Designing a minibinder against the ferric uptake regulation protein

The surface this binder covered lay mostly along one helix of the bacterial ferric uptake regulation protein. Prolines and a tyrosine offered nonpolar patches at one end, an arginine and an aspartate supplied charge in the middle, and nearby loops and a neighboring helix added polar groups around the edge.

The target's sequence: MSARALPYRPHNHDACVRQALADARTICQQQNARLTPTRERVLELIWQSHKPLGAYDVLAELTSEGHNAAPPTVYRALDFLQQQGLVHRIASLNAFTGCAHAGEHHTGMFLICRACGNVLELTNTSVSTAILNAAGAEAFRTETVTLEVAGLCPGCQTEQHHE

The 86-residue starting binder: MSKIEELVEKASKELGISPQEILNELGINHFYINLENAEYADPNIDDADKNHYLLFFEKDPETGKITATYYFYDGEDYEELDSIEL

The two are predicted to dock like this:
Amino acid sequence: MSARALPYRPHNHDACVRQALADARTICQQQNARLTPTRERVLELIWQSHKPLGAYDVLAELTSEGHNAAPPTVYRALDFLQQQGLVHRIASLNAFTGCAHAGEHHTGMFLICRACGNVLELTNTSVSTAILNAAGAEAFRTETVTLEVAGLCPGCQTEQHHE
Amino acid sequence: MSKIEELVEKASKELGISPQEILNELGINHFYINLENAEYADPNIDDADKNHYLLFFEKDPETGKITATYYFYDGEDYEELDSIEL
Repeated sequence: MSARALPYRPHNHDACVRQALADARTICQQQNARLTPTRERVLELIWQSHKPLGAYDVLAELTSEGHNAAPPTVYRALDFLQQQGLVHRIASLNAFTGCAHAGEHHTGMFLICRACGNVLELTNTSVSTAILNAAGAEAFRTETVTLEVAGLCPGCQTEQHHE
Repeated sequence: MSKIEELVEKASKELGISPQEILNELGINHFYINLENAEYADPNIDDADKNHYLLFFEKDPETGKITATYYFYDGEDYEELDSIEL
């Protein structure tokens, strides 16, 4: 099991961030893709956050750190990171989260807590197979799959209940 | 017509679709077009690090406001040259 973040459980978050950056350097080297300091810092910010970050959240943080950043600085970095499989865009939130399975070909399945905003990335071969089979039964050639599931995490279920 | 208005119109013609339609119909909040590059690109720097002009389109998810912004990248930073609301 990689040292990737598990947002619903206690963990050493700094170690997860360091491992994610080390993995990113390896993946980019293998793909002959350039992980510039700006691209690396954006990835680090996304992993350091306990919640998905939007582009303007990243821009605000870079600006506060003294970078002369503009919206295209951030969006081009996010597009690069997404293209390399290092981050996922959560469409319903228009925000980005670190990929727990970087370097692997996988379906993006996300459980999104509507109360706290935490996101858990899942991999499940049975679900992936069912989606591909359903699409294939329609003669559809599947290229990408993204599955977003909204609900309440265990912690928020006790706080959201009231009579 | 200002330079940025001419660039937006040219981009719309080349794409065959307006920037507003792209942002609204595809459900995305941004896209951009690399324009001409500066002539002195360093061959050891990938294309994203080379001097270039950029036409940047963005939709504010709160207001739905769409802007076009014209940038120059000097190899280190983007400089905003002009901006309009579409």

In the starting model, the binder laid its β-sheet against that helix. Its Leu54, Phe56, Tyr71 and Tyr78 gathered around the target's Pro72, while its His30 and Tyr32 hydrogen-bonded to the target's Asp79. Each round made one change to the reference, meaning the best design up to that point. All structures and effects here came from comparing computer predictions, and none was measured.

1. A38P, in a binder loop, was predicted to boost binding. Neither the alanine nor the proline made a steady contact with the target, but the residues just beyond did. The backbone of the binder's Tyr40 gained a hydrogen bond to the target's Arg76, and the binder's Pro43 formed a backbone hydrogen bond to the target's Arg39 and settled against its Asp79. Meanwhile, the binder's Leu54 eased away from the target's Pro72. Proline restricts the shapes a backbone can take, so it may have held the loop in one that suited this surface. The design with Pro38 became the reference.

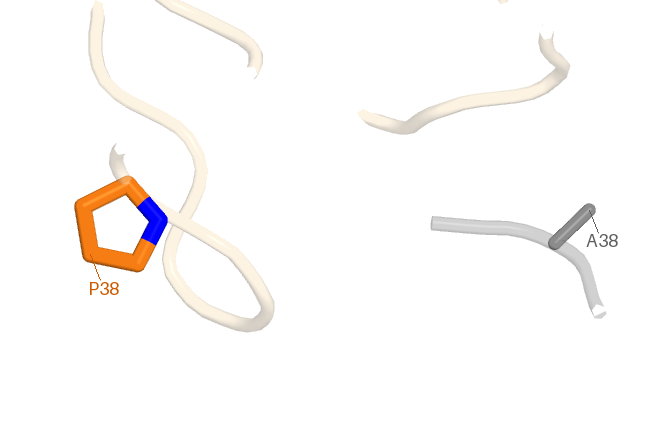
The A38P site, with the old binder overlaid on the new pose and no target residue near enough to draw; close-ups show the old side chain in gray, the new one in orange and target residues in blue. Throughout, dashed lines are the polar contacts of just the one model drawn; the description keeps to bonds found in a majority of the models.

2. H52F, on the binder's second strand, was also predicted to be beneficial. Histidine and phenylalanine both merely grazed the target's Arg76. The new contact came from the nearby loop, where the backbone of the binder's Ile45 hydrogen-bonded to the target's Arg39. A more hydrophobic ring may have supported the loop better, although the contacts at position 52 itself did not explain the gain. The change was kept, giving a reference with both Pro38 and Phe52.

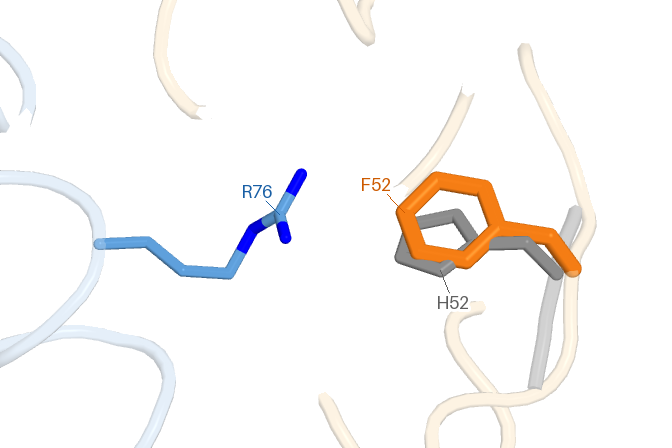
H52F beside the target's Arg76.

3. N29M came out neutral in the prediction. Asn29, in the loop leading into the binder's first strand, had made a hydrogen bond to the target's Asn94. Methionine lost that bond and only brushed the target's Arg89 and Asn94. A hydrogen bond at the rim of an interface often adds little because water can satisfy the same groups, which may be why this one was dispensable. The reference kept Asn29.

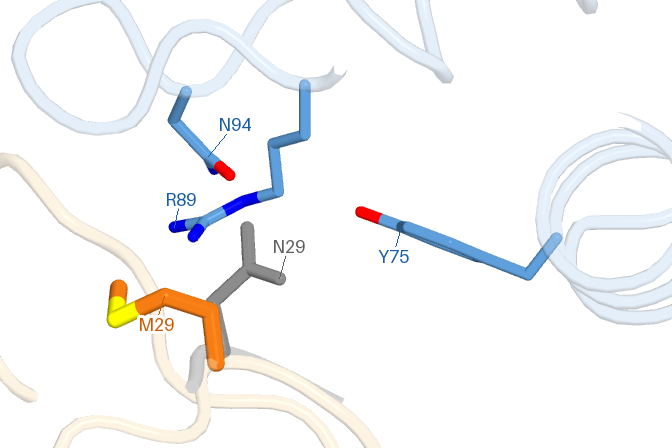
N29M with the target's Tyr75, Arg89 and Asn94.

4. Y78I was predicted to diminish binding sharply. From the binder's fourth strand, Tyr78 had rested against the target's Pro72, Thr73 and Arg76 and hydrogen-bonded to that arginine. Isoleucine kept Pro72, reached the target's Ala70 and made a backbone hydrogen bond to its Asn68, but lost Thr73 and Arg76. Elsewhere, the binder's Phe52 and Tyr71 moved against the target's Arg76 and Ala70, respectively, while the binder's Glu58 stopped leaning on the target's Tyr75. The new contacts evidently could not replace a long aromatic side chain with a polar tip, and the change was dropped.

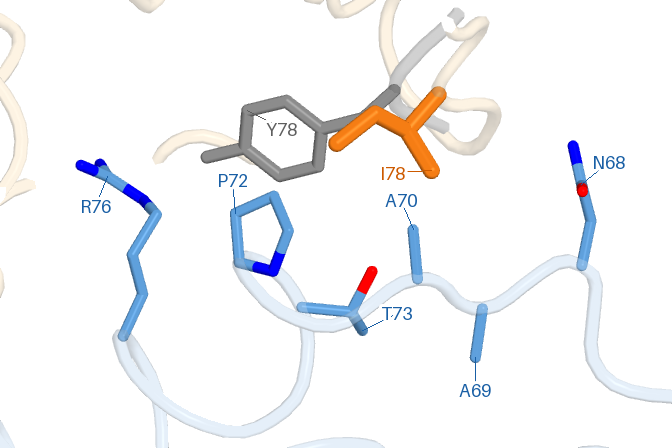
Y78I among the target's Asn68, Ala69, Ala70, Pro72, Thr73 and Arg76.

5. For H30G, the predicted effect was deleterious. His30, on the binder's first strand, had done two jobs, lying against the target's Tyr75 and hydrogen-bonding to its Asp79. Glycine left only a faint contact with Tyr75. The binder's Glu58 also lost its hold on that tyrosine, and its Asn29 let go of the target's Asn94. In exchange, the binder's Gly27 backbone bonded to Asn94, its Tyr32 met Tyr75, and its Asp47 formed a salt bridge with the target's Arg76. Losing a ring that served both an aromatic and an acidic neighbor probably outweighed these gains, and glycine may have loosened the strand as well. His30 stayed.

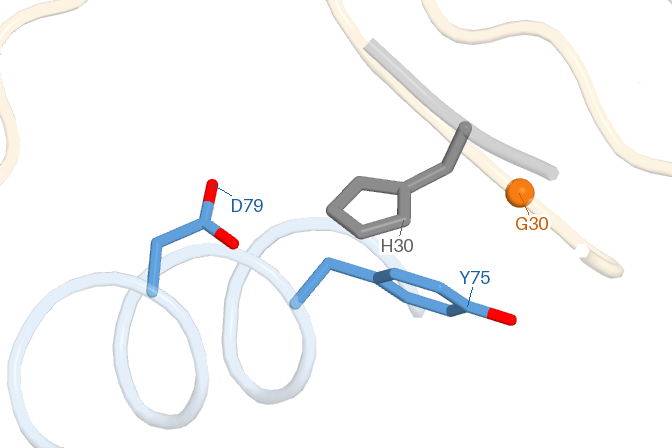
H30G next to the target's Tyr75 and Asp79.

6. N29L was predicted to leave binding about where it was. Leucine replaced the hydrogen bond to the target's Asn94 with close packing against the same residue, and the binder's Tyr78 lost its packing against the target's Arg76. With asparagine, methionine and leucine all faring alike, position 29 seemed to need no particular polar group. The reference was unchanged.

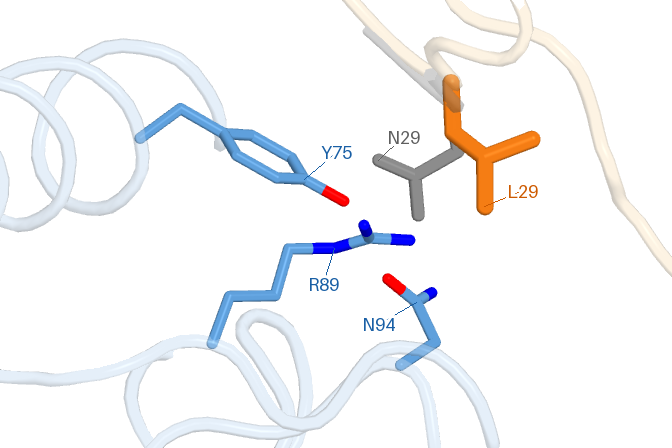
N29L with the target's Tyr75, Arg89 and Asn94.

7. Y40N was predicted to be strongly deleterious. The binder's Tyr40 had hydrogen-bonded to the target's Arg76 through its backbone, whereas asparagine had no lasting contact. The binder's Ala41 lost its own backbone bond to Arg76, and its Asn44 lost a bond to the target's Gln83, although its Leu54 returned to the target's Pro72. Asparagine has the same backbone atoms as tyrosine, so the likely explanation was indirect: the large ring may have braced the loop so that those atoms faced the arginine. Tyr40 was retained.

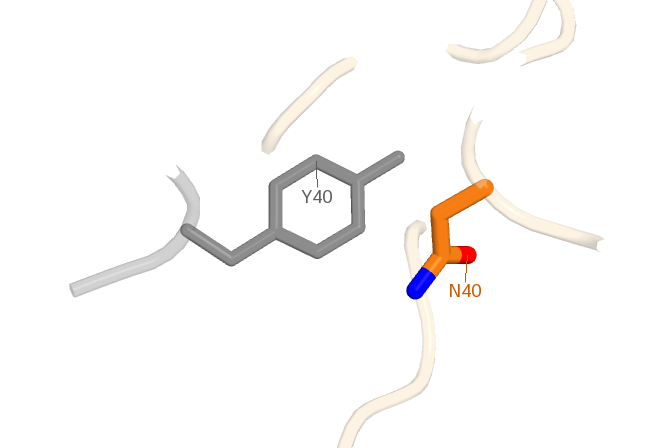
The Y40N site, with the old binder overlaid on the new pose and no target residue close enough to appear.

8. One residue along, A41E was predicted to diminish binding greatly. Glutamate might seem a natural partner for the target's Arg76, but it made no steady contact and lost the backbone hydrogen bond that alanine had made there. The binder's Tyr40 and Asn44 also lost their bonds to the target's Arg76 and Gln83, respectively, and the binder's Leu54 again moved against the target's Pro72. The resemblance to the previous round suggested the same displacement of the loop, perhaps because a longer, charged side chain fitted poorly in an already acidic segment. The change was discarded.

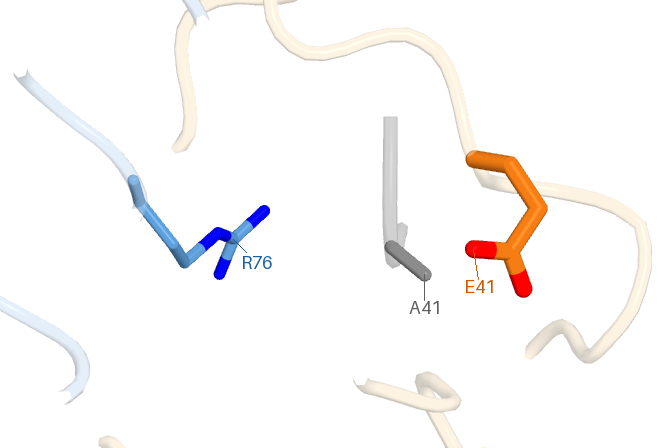
A41E near the target's Arg76.

9. L54Q brought a large predicted drop in binding. Leu54, on the binder's second strand, had only skimmed the target's Pro72 and Arg76, and glutamine still skimmed Pro72. The losses appeared on the neighboring strand, where the binder's His30 lost its hydrogen bond to the target's Asp79 and its Tyr32 pulled back from Arg76 and Asp79. The binder's Tyr71 gained contact with the target's Ala70. Leucine was probably a hydrophobic support for the aromatic residues around it, a role a polar amide would fill poorly. It remained in the reference.

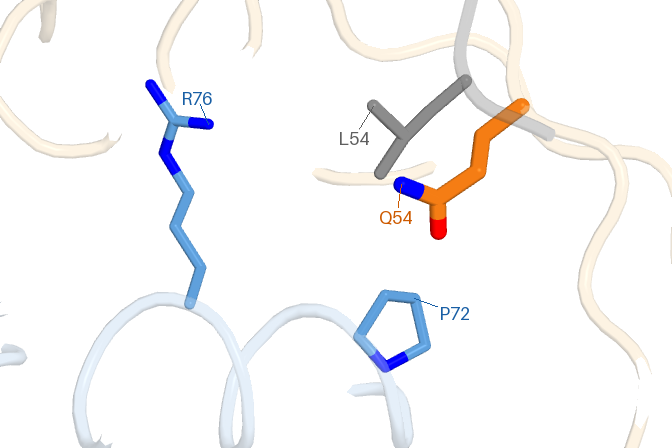
L54Q facing the target's Pro72 and Arg76.

10. F56L made no appreciable difference to predicted binding. Phe56, further along the same binder strand, had covered the target's Pro71, Pro72 and Tyr75. The smaller leucine held on to Tyr75 alone, while the binder's Tyr32 also came against that tyrosine and its Asp42 backbone gained a hydrogen bond to the target's Arg76. An aromatic ring was apparently not essential here, possibly because these additions offset the lost proline contacts. With no gain to show, the change was not adopted.

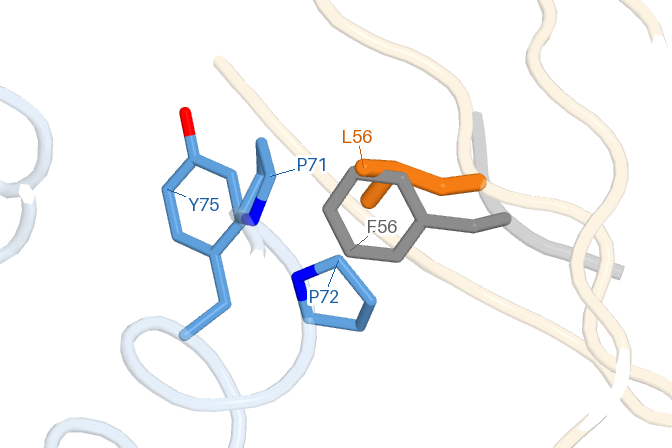
F56L against the target's Pro71, Pro72 and Tyr75.

11. L54I was predicted to be neutral. Isoleucine lightly touched the target's Arg76, gave up leucine's marginal contact with its Pro72, and left the other contacts as they were. Set beside the glutamine result, this suggested that position 54 needed hydrophobic bulk more than an exact shape. The reference kept leucine.

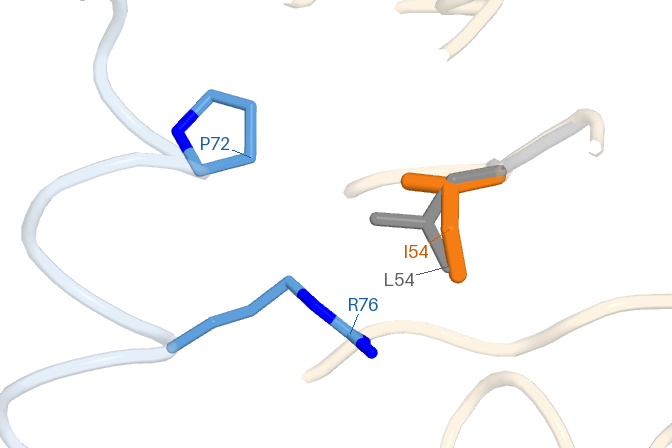
L54I facing the target's Pro72 and Arg76.

12. The prediction for F56E was severely deleterious. Where phenylalanine had sat against the target's Pro71, Pro72 and Tyr75, the glutamate variant could not be placed reliably on the target, so its contacts could not be interpreted. Since leucine had been tolerated, a plausible cause was the cost of putting a charge against a largely nonpolar patch. Phe56 was kept.

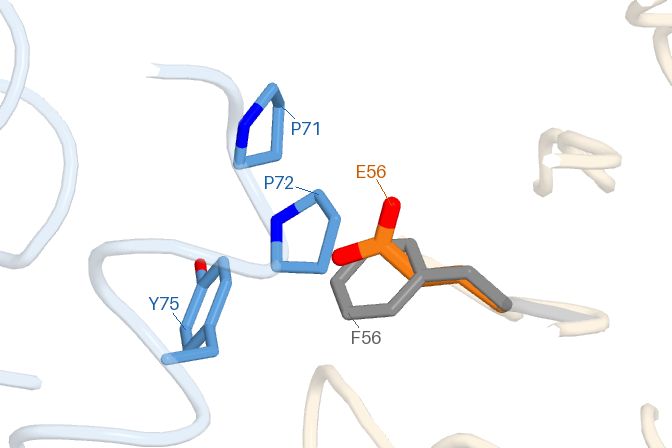
F56E, with the variant overlaid on the reference pose, beside the target's Pro71, Pro72 and Tyr75.

13. With N44Q, predicted binding held roughly steady. Asn44, in the binder's long loop, had hydrogen-bonded to the target's Gln83 and Gln84. Glutamine preserved both bonds and used its extra length to nestle against the target's Phe80 and Gln83. The binder's Asn29 also picked up a hydrogen bond to the target's Tyr75. Either amide seemed able to serve this polar end of the helix, and the added contacts brought no clear benefit, so Asn44 stayed.

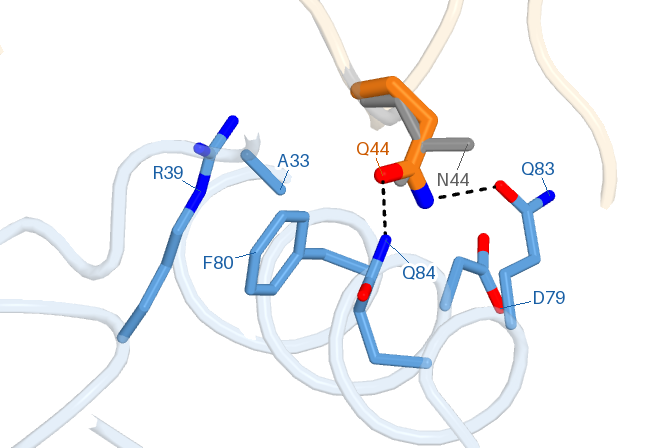
N44Q among the target's Ala33, Arg39, Asp79, Phe80, Gln83 and Gln84.

14. P61L, in the loop after the binder's second strand, had a neutral predicted effect. Proline had just reached the target's Asn94, and leucine pressed against it more fully. The bond between the binder's Asn29 and the target's Tyr75 appeared again. As at position 29, a nonpolar contact with this polar rim residue seemed to be worth little, and the change was set aside.

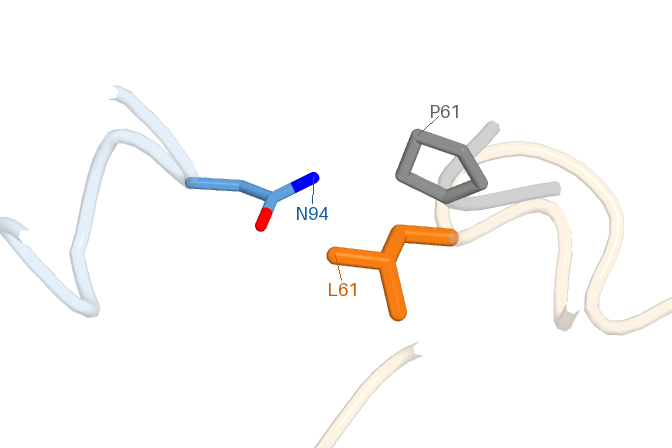
P61L beside the target's Asn94.

15. A41S was predicted neither to boost nor to diminish binding. Serine kept alanine's backbone hydrogen bond to the target's Arg76. The binder's Asp42 backbone also bonded to that arginine, and its Asn29 to the target's Tyr75, while its Glu58 and Tyr78 lost their packing against Tyr75 and Arg76, respectively. Unlike glutamate, serine is small and uncharged, which probably let the loop stay close to the arginine. The reference retained Ala41.

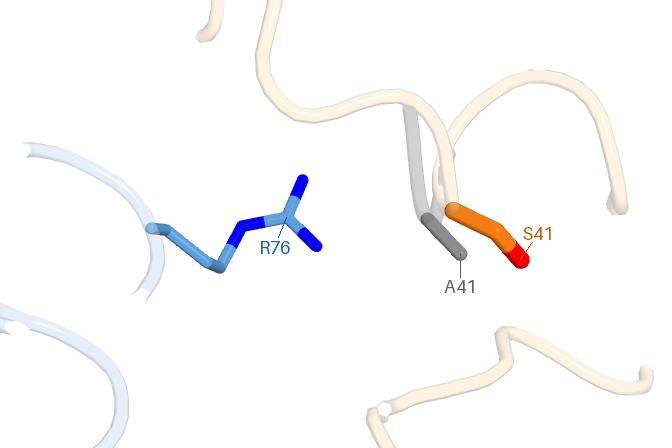
A41S near the target's Arg76.

16. A48R registered as neutral for predicted binding. Ala48, late in the binder's long loop, had been at the very edge of contact with the target's Arg34. The new arginine lay against Arg34, bringing two positive charges close together, and the binder's Asn29 again bonded to the target's Tyr75. Added contact and repulsion may have canceled, or water may have screened the charges. The change was not carried forward.

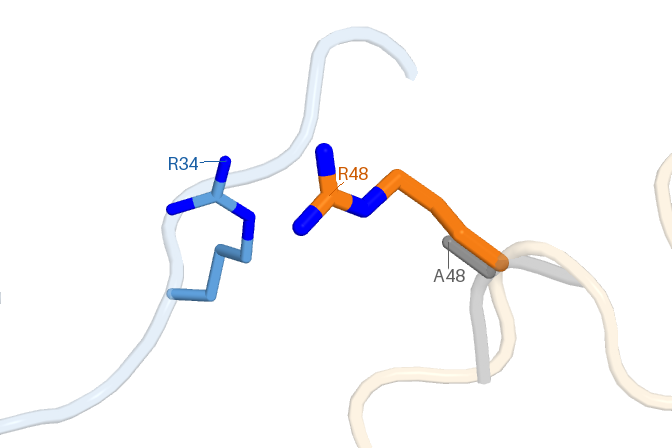
A48R alongside the target's Arg34.

17. G27P left predicted binding essentially unchanged. Gly27, in the loop before the binder's first strand, had only a glancing contact with the target's Arg89, while proline made a backbone hydrogen bond to it. The bond from the binder's Asn29 to the target's Tyr75 recurred, once more without a benefit. Stiffening this peripheral loop apparently mattered less than stiffening the one that faced the target's Arg76, and Gly27 stayed.

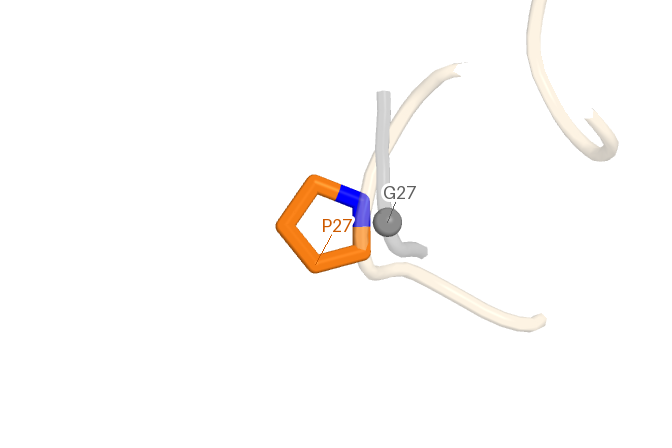
The G27P site, with no target residue near enough to draw.

The best design overall was the one from round 2, carrying A38P and H52F. It was predicted to bind far better than the starting design, and its interface was modeled with confidence.

Its sequence: MSKIEELVEKASKELGISPQEILNELGINHFYINLENPEYADPNIDDADKNFYLLFFEKDPETGKITATYYFYDGEDYEELDSIEL

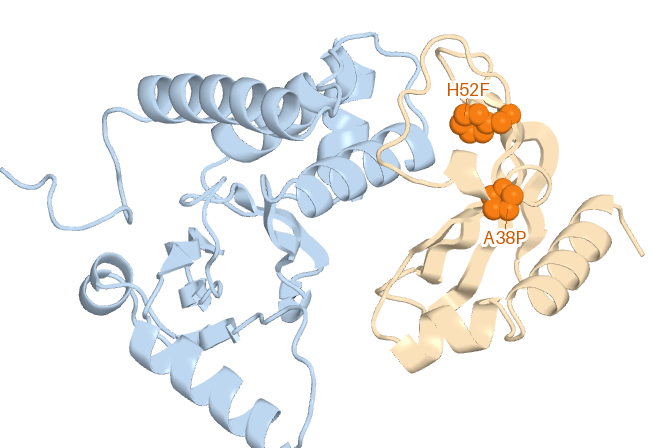
The final complex, with the target in pale blue, the binder in pale orange and the side chains that differ from the start as orange spheres.

On this target, the predictions favored a binder that covered the helix from Pro71 to Gln84 and surrounded its Arg76. At the proline end, they favored a hydrophobic face on the binder: phenylalanine or leucine at 56, leucine or isoleucine at 54, and Tyr78 reaching from the target's Pro72 to its Arg76. The binder's His30 suited the space between the target's Tyr75 and Asp79, with the binder's Tyr32, never varied, also bonding to that aspartate.

The predictions also favored a well-supported binder loop that offered backbone hydrogen bonds to the target's Arg76 and Arg39. That meant proline at binder position 38, tyrosine at 40, a small uncharged residue at 41 and phenylalanine nearby at 52, with either amide at 44 meeting the target's Gln83 and Gln84. Binder positions 27, 29, 48 and 61 tolerated the changes tried but gained nothing. The changes to avoid, by these predictions, were glutamate at 41 or 56, a polar side chain at 54, and loss of the rings at 30, 40 or 78.